User: What surface does this 67-residue minibinder cover on its target, a bacterial polyketide cyclase?

Target: MSGDLVSRIEECIDIAASPTTIFRFCHDATLRSKWDERVVSVELITPQPVRAGTLLSIDARHSSGPVFSWEAEYVGFQFPSRSELRVIDAAPSSWFSAGSEEWQFKSVGGGARLTLTWDYQPRGFLGRALDKLGRRASMQRVIKRSLINLKVMVEAG

Starting binder: EIEETIRMIEKDIREIEEKYRRFREALERAGGRMTPEAAMELERVVSVVKRALYRIAYLPELLRAAQ

Advisor: It covers several strands and their neighbouring loops, where acidic side chains lie beside nonpolar ones. The binder meets them mainly with its second helix. Every structure and effect on binding discussed here is computed, not measured.

User: The first trial is M40Q, in helix 2, where methionine rests against target S93. Is the variant predicted to bind less well than the start?

Advisor: No, about as well. Glutamine only grazes target P66 and V67, suggesting that the methionine contact contributes little. The starting design remains the current lead.

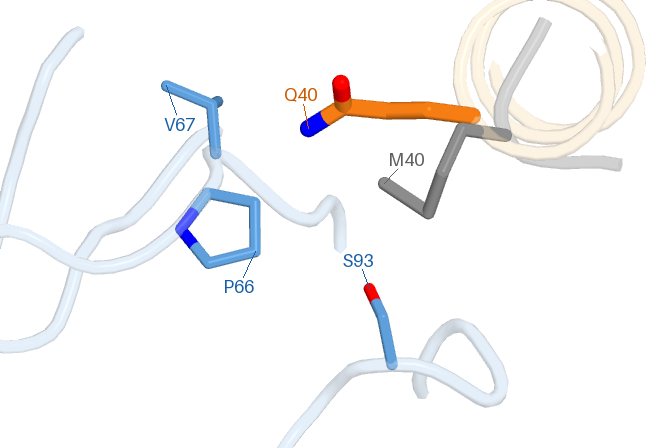
M40Q near target P66, V67 and S93, with the old side chain gray, the new one orange and target residues blue. Only one of the repeated predictions is pictured each time, with dashes for its possible hydrogen bonds; the text goes by what most predictions agree on, which may be fewer bonds.

User: Binder Y58, in helix 2, lies against target T46 and P47 and hydrogen-bonds to target R51. Does Y58F tighten or loosen the modelled complex?

Advisor: It loosens it, and no reliable pose emerges. Phenylalanine keeps the ring but lacks the hydroxyl, so the hydrogen bond probably matters.

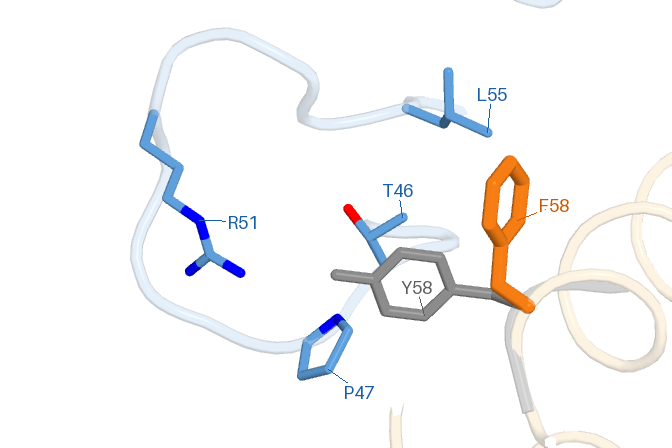
Y58F overlaid on the earlier pose, beside target T46, P47 and R51.

User: Binder R55, in helix 2, forms a salt bridge with target E43, hydrogen-bonds to the backbone of target L44 and I45, and leans on I45. Is R55Y predicted to be a better binder?

Advisor: No, a poorer one, with uncertain placement. Tyrosine probably cannot replace arginine's combination of positive charge and multiple hydrogen-bond donors.

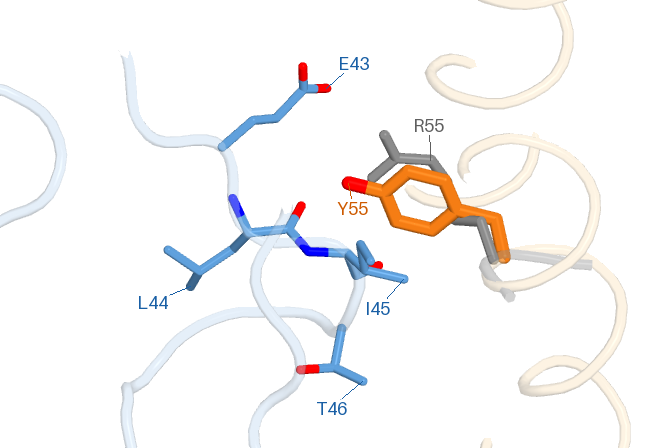
R55Y overlaid on the earlier pose, beside target E43, L44 and I45.

User: Next come M40S and E43H. Binder M40 touches target S93, while the binder's own E43, in helix 2, lies along target A91, P92 and S93, hydrogen-bonding to that serine's backbone and side chain. Is predicted affinity enhanced?

Advisor: No, diminished, and the pose is unresolved. Histidine may be a poor substitute for a carboxylate that accepts both bonds, though either change could contribute.

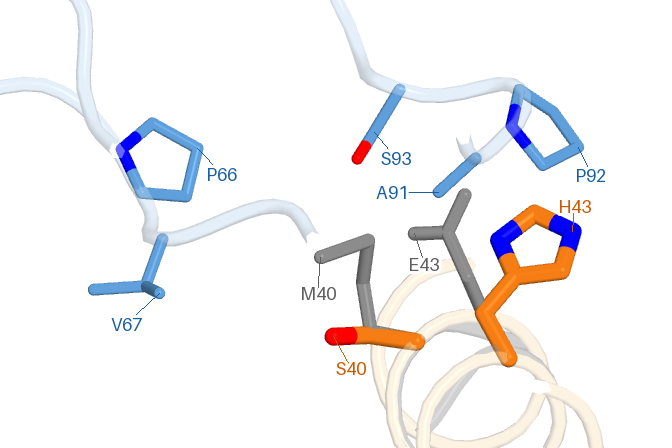
M40S and E43H on the earlier pose, near target P66, V67 and A91 to S93.

User: Would you expect M40L, E43A and R55I together to help engagement? Binder M40 and E43 meet the target's S93 loop, and R55 holds target E43 to I45.

Advisor: No, they are expected to hinder it. There is no dependable pose, but these nonpolar side chains cannot make the hydrogen bonds of binder E43 and R55, a plausible cause.

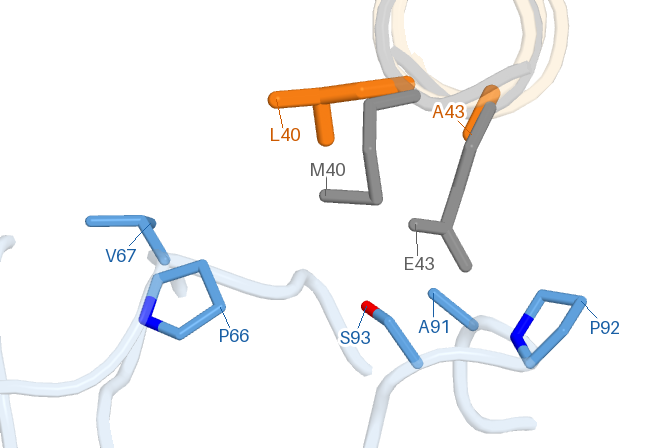
M40L and E43A on the earlier pose, near target P66, V67 and A91 to S93.

User: Binder E4, in helix 1, has no consistent contact with the target. Would E4W make the binder better?

Advisor: Probably, yes, according to the prediction. Tryptophan spreads over target L44, I45, T46 and P47, likely burying nonpolar surface that glutamate leaves exposed. Binder K11 also gains a salt bridge with target E43, while M40 leaves target S93. This variant becomes the current lead.

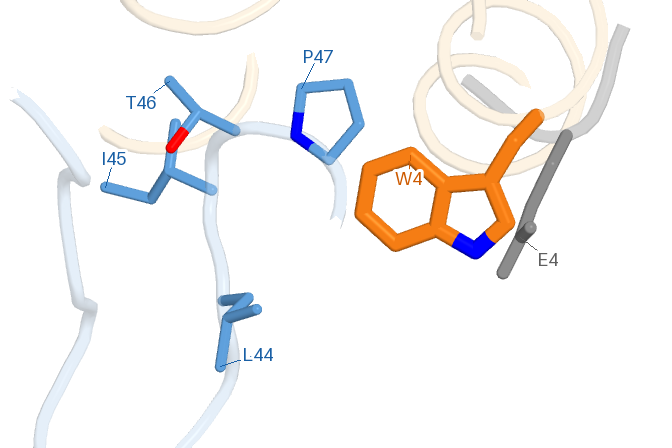
E4W beside target L44, I45, T46 and P47.

User: Binder E43 still touches target A91 and P92 and hydrogen-bonds to S93. Is E43T predicted to bind less well than the current lead?

Advisor: Yes, less well. Threonine makes no lasting contact, probably being too short to reach the loop. Elsewhere, binder E1 picks up target P47 and R51, but binder W4 loses target L44 and binder L62 loses target P47.

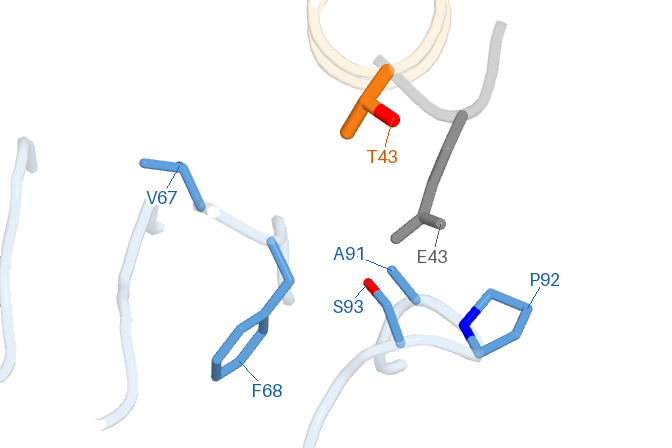
E43T near target A91, P92 and S93.

User: Consider D12K, S47K and R55N. Binder D12, in helix 1, sits near the like-charged target E43; S47, in helix 2, brushes target S69, E71 and A91; and R55 holds target E43 to I45. Does the modelled complex tighten or loosen?

Advisor: It loosens greatly, with no trustworthy pose. Lysines might seem suited to this acidic surface, but losing the arginine may outweigh any benefit. The three effects cannot be separated.

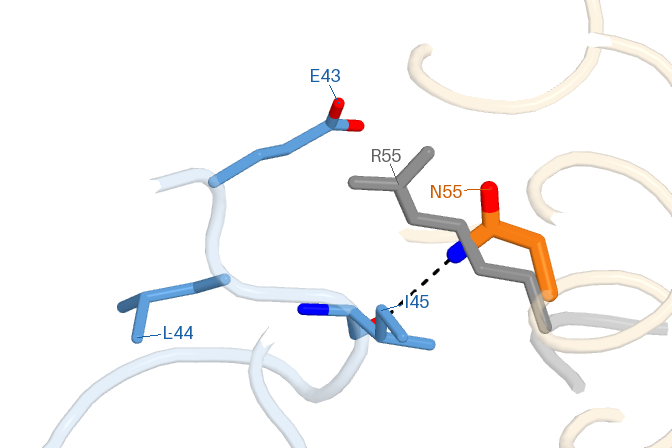
R55N beside target E43, L44 and I45.

User: In helix 1, W4 covers target L44 to P47 and M8 skims target E43. Is the version with W4E and M8G a better binder in the prediction?

Advisor: No, a poorer one. Glutamate retains only target P47 and glycine makes no steady contact, although binder E1 gains P47. This fits the earlier benefit of tryptophan alone, and glycine may also destabilize the helix.

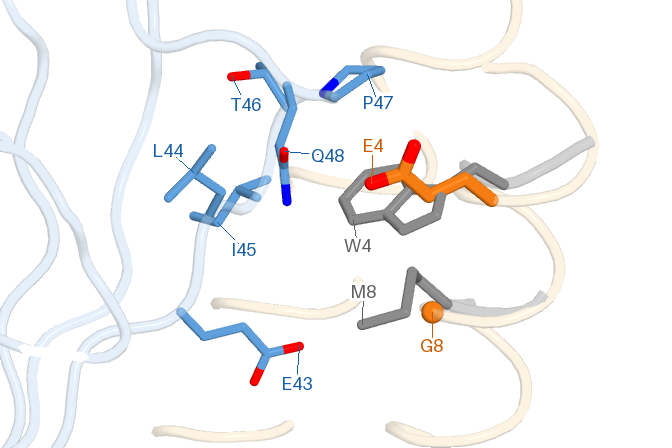
W4E and M8G along target E43 to Q48.

User: What about K11R, M40Q and Y54L? Binder K11 pairs with target E43, M40 now rests on target P66, and Y54, in helix 2, contacts target I45, E71 and I88. Is predicted affinity enhanced?

Advisor: Yes, enhanced, and all three changes join the current lead. Binder R11 keeps the salt bridge and Q40 just brushes target P66. Leucine keeps target I45 and E71 and trades I88 for L55. It may fit that partly nonpolar patch better, though its contribution is not isolated.

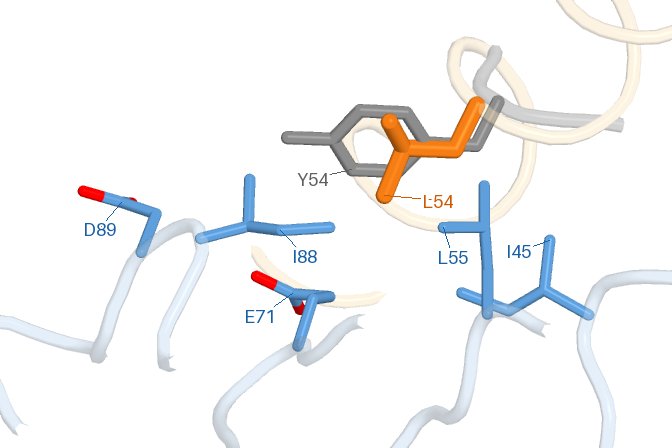
Y54L among target I45, L55, E71 and I88.

User: Would you expect R51Q, L54I and R55K to help engagement? Binder R51, in helix 2, pairs with target E43 and touches I45 and S57; L54 meets target I45, L55 and E71; and R55 holds target E43 to I45.

Advisor: No, they are predicted to hinder it severely, leaving the pose uncertain. Lysine keeps the charge but may not reproduce arginine's backbone bonds, and isoleucine suits helices less well than leucine. Any of the changes could contribute.

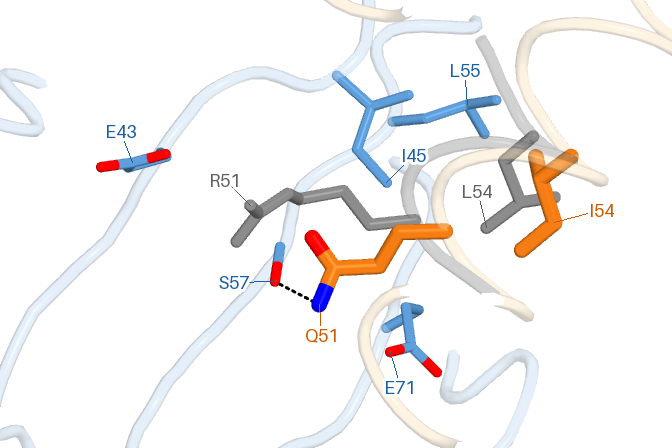
R51Q and L54I near target E43, I45, L55, S57 and E71.

User: Binder E1, at the chain's tip, grazes target P47, while Y58 contacts target T46, P47 and R51. Would E1G with Y58H make the binder better?

Advisor: Probably not; it looks far worse in the prediction and cannot be placed reliably. Given the Y58F result, I suspect the shorter histidine fails to match tyrosine's packing and hydrogen bond.

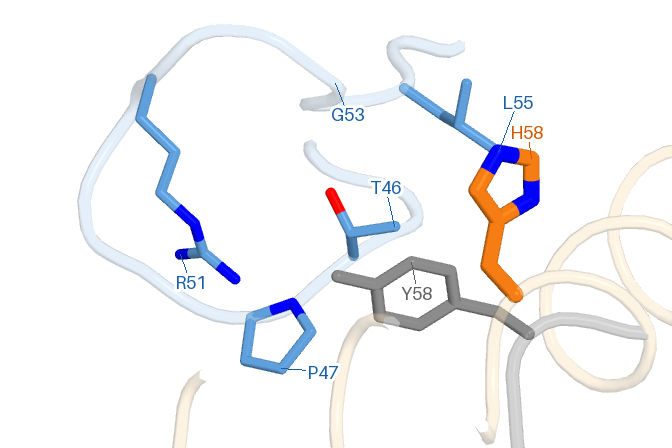
Y58H overlaid on the earlier pose, near target T46, P47 and R51.

User: Take R51H, R55Q and Y58K. Both binder arginines pair with target E43 and touch I45, and the tyrosine meets target T46, P47 and R51. Is this variant predicted to bind less well?

Advisor: Yes, much less well, without a settled pose. Removing two salt bridges along with the aromatic ring probably costs too much, and lysine could be repelled by target R51.

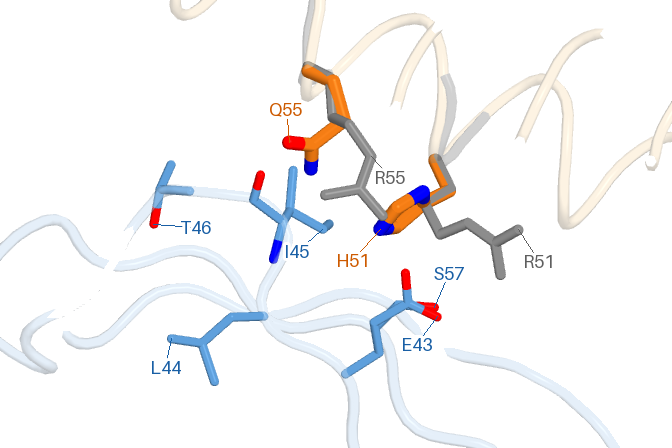
R51H and R55Q on the earlier pose, near target E43 to T46 and S57.

User: Binder E43 hydrogen-bonds to target S93, and K50, in helix 2, forms salt bridges with target E71 and D89. Do E43R and K50E tighten or loosen the modelled complex?

Advisor: They loosen it sharply. The new contacts are uncertain, but glutamate would face two acidic target residues, and arginine's side chain cannot accept the serine's hydrogen bonds.

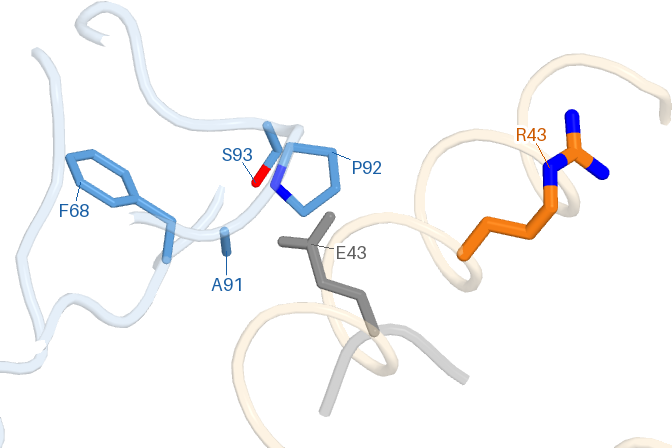
E43R overlaid on the earlier pose, near target F68 and A91 to S93.

User: Would you expect Q40E, K50M and R55H to help engagement? Binder Q40 skims target P66, K50 bridges target E71 and D89, and R55 holds target E43 to I45.

Advisor: No, predicted binding is far weaker, with no clear pose. Removing two positive charges and adding a negative one probably suits this acidic surface badly.

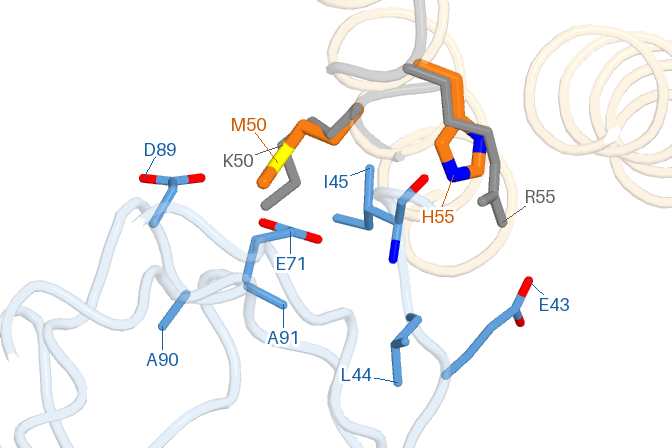
K50M and R55H on the earlier pose, near target E43, I45, E71 and D89.

User: Does E43R alone, replacing the binder glutamate that grips target A91 to S93, enhance predicted affinity?

Advisor: No, it is greatly diminished. Arginine finds no stable contact, and a new hydrogen bond from binder S47 to target S69 apparently cannot compensate. This charge reversal is damaging even with binder K50 intact, likely because the loop's hydrogen bonds are lost.

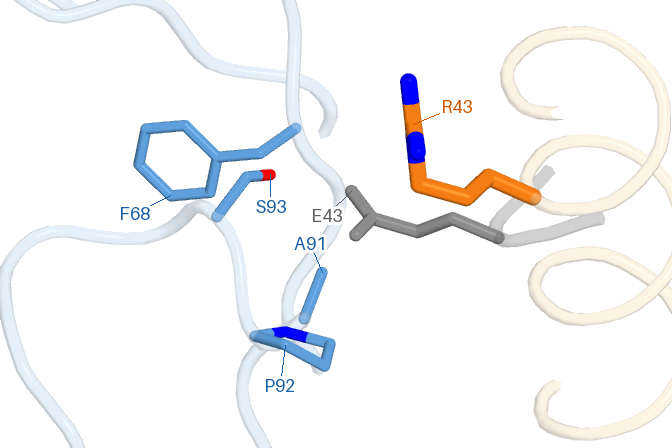
E43R near target F68, A91, P92 and S93.

User: Binder E1 grazes target P47, and binder R51 pairs with target E43 while touching I45 and S57. Is the version with E1D and R51V predicted to be a better binder?

Advisor: Yes, and it becomes the current lead. Aspartate rests on target P47, valine sits against target I45, and binder D12 no longer lies near target E43. That may ease repulsion, while binder R11 and R55 still pair with target E43, perhaps making the lost salt bridge dispensable. Neither change is isolated. The poorer variants with glutamine or histidine at binder position 51 also lack R55, which could explain the contrast.

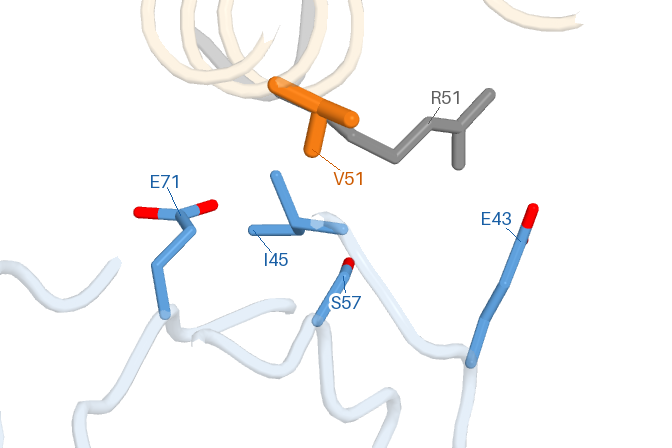
R51V near target E43, I45, S57 and E71.

User: Which design is best overall?

Advisor: The one carrying E1D, E4W, K11R, M40Q, R51V and Y54L. It is predicted to bind far better than the start, with a confidently modelled interface.

Final binder: DIEWTIRMIERDIREIEEKYRRFREALERAGGRMTPEAAQELERVVSVVKVALLRIAYLPELLRAAQ

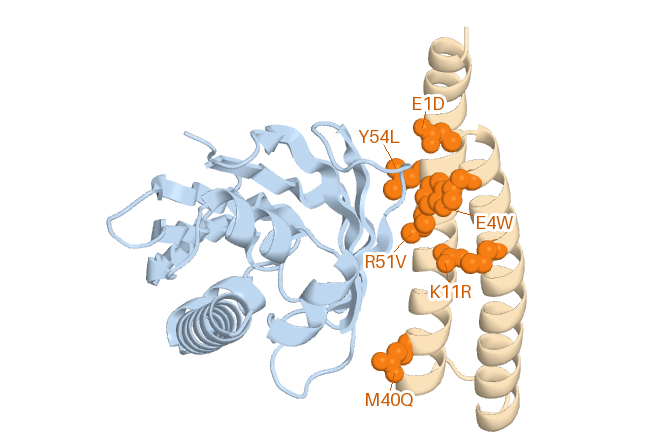
The final complex, with the target pale blue, the binder pale orange and side chains that differ from the start as orange spheres.

User: What does this target want from a binder?

Advisor: The predictions favor four polar anchors on helix 2: glutamate at 43 to accept hydrogen bonds from target S93, lysine at 50 between target E71 and D89, arginine at 55 for target E43 and the adjacent backbone, and tyrosine at 58 to cover target T46 and P47 while bonding to target R51. The case for lysine rests on combined changes only.

They also favor nonpolar packing around target I45, most clearly from tryptophan at binder position 4, with valine at 51 and leucine at 54 supported in combinations. Binder R11 and E61 add salt bridges to target E43 and R51 respectively, binder D1 and L62 meet target P47, and position 40 tolerates methionine or glutamine.

The predictions argue against shortening the anchors, removing or reversing their charges, or dropping the tyrosine's hydroxyl.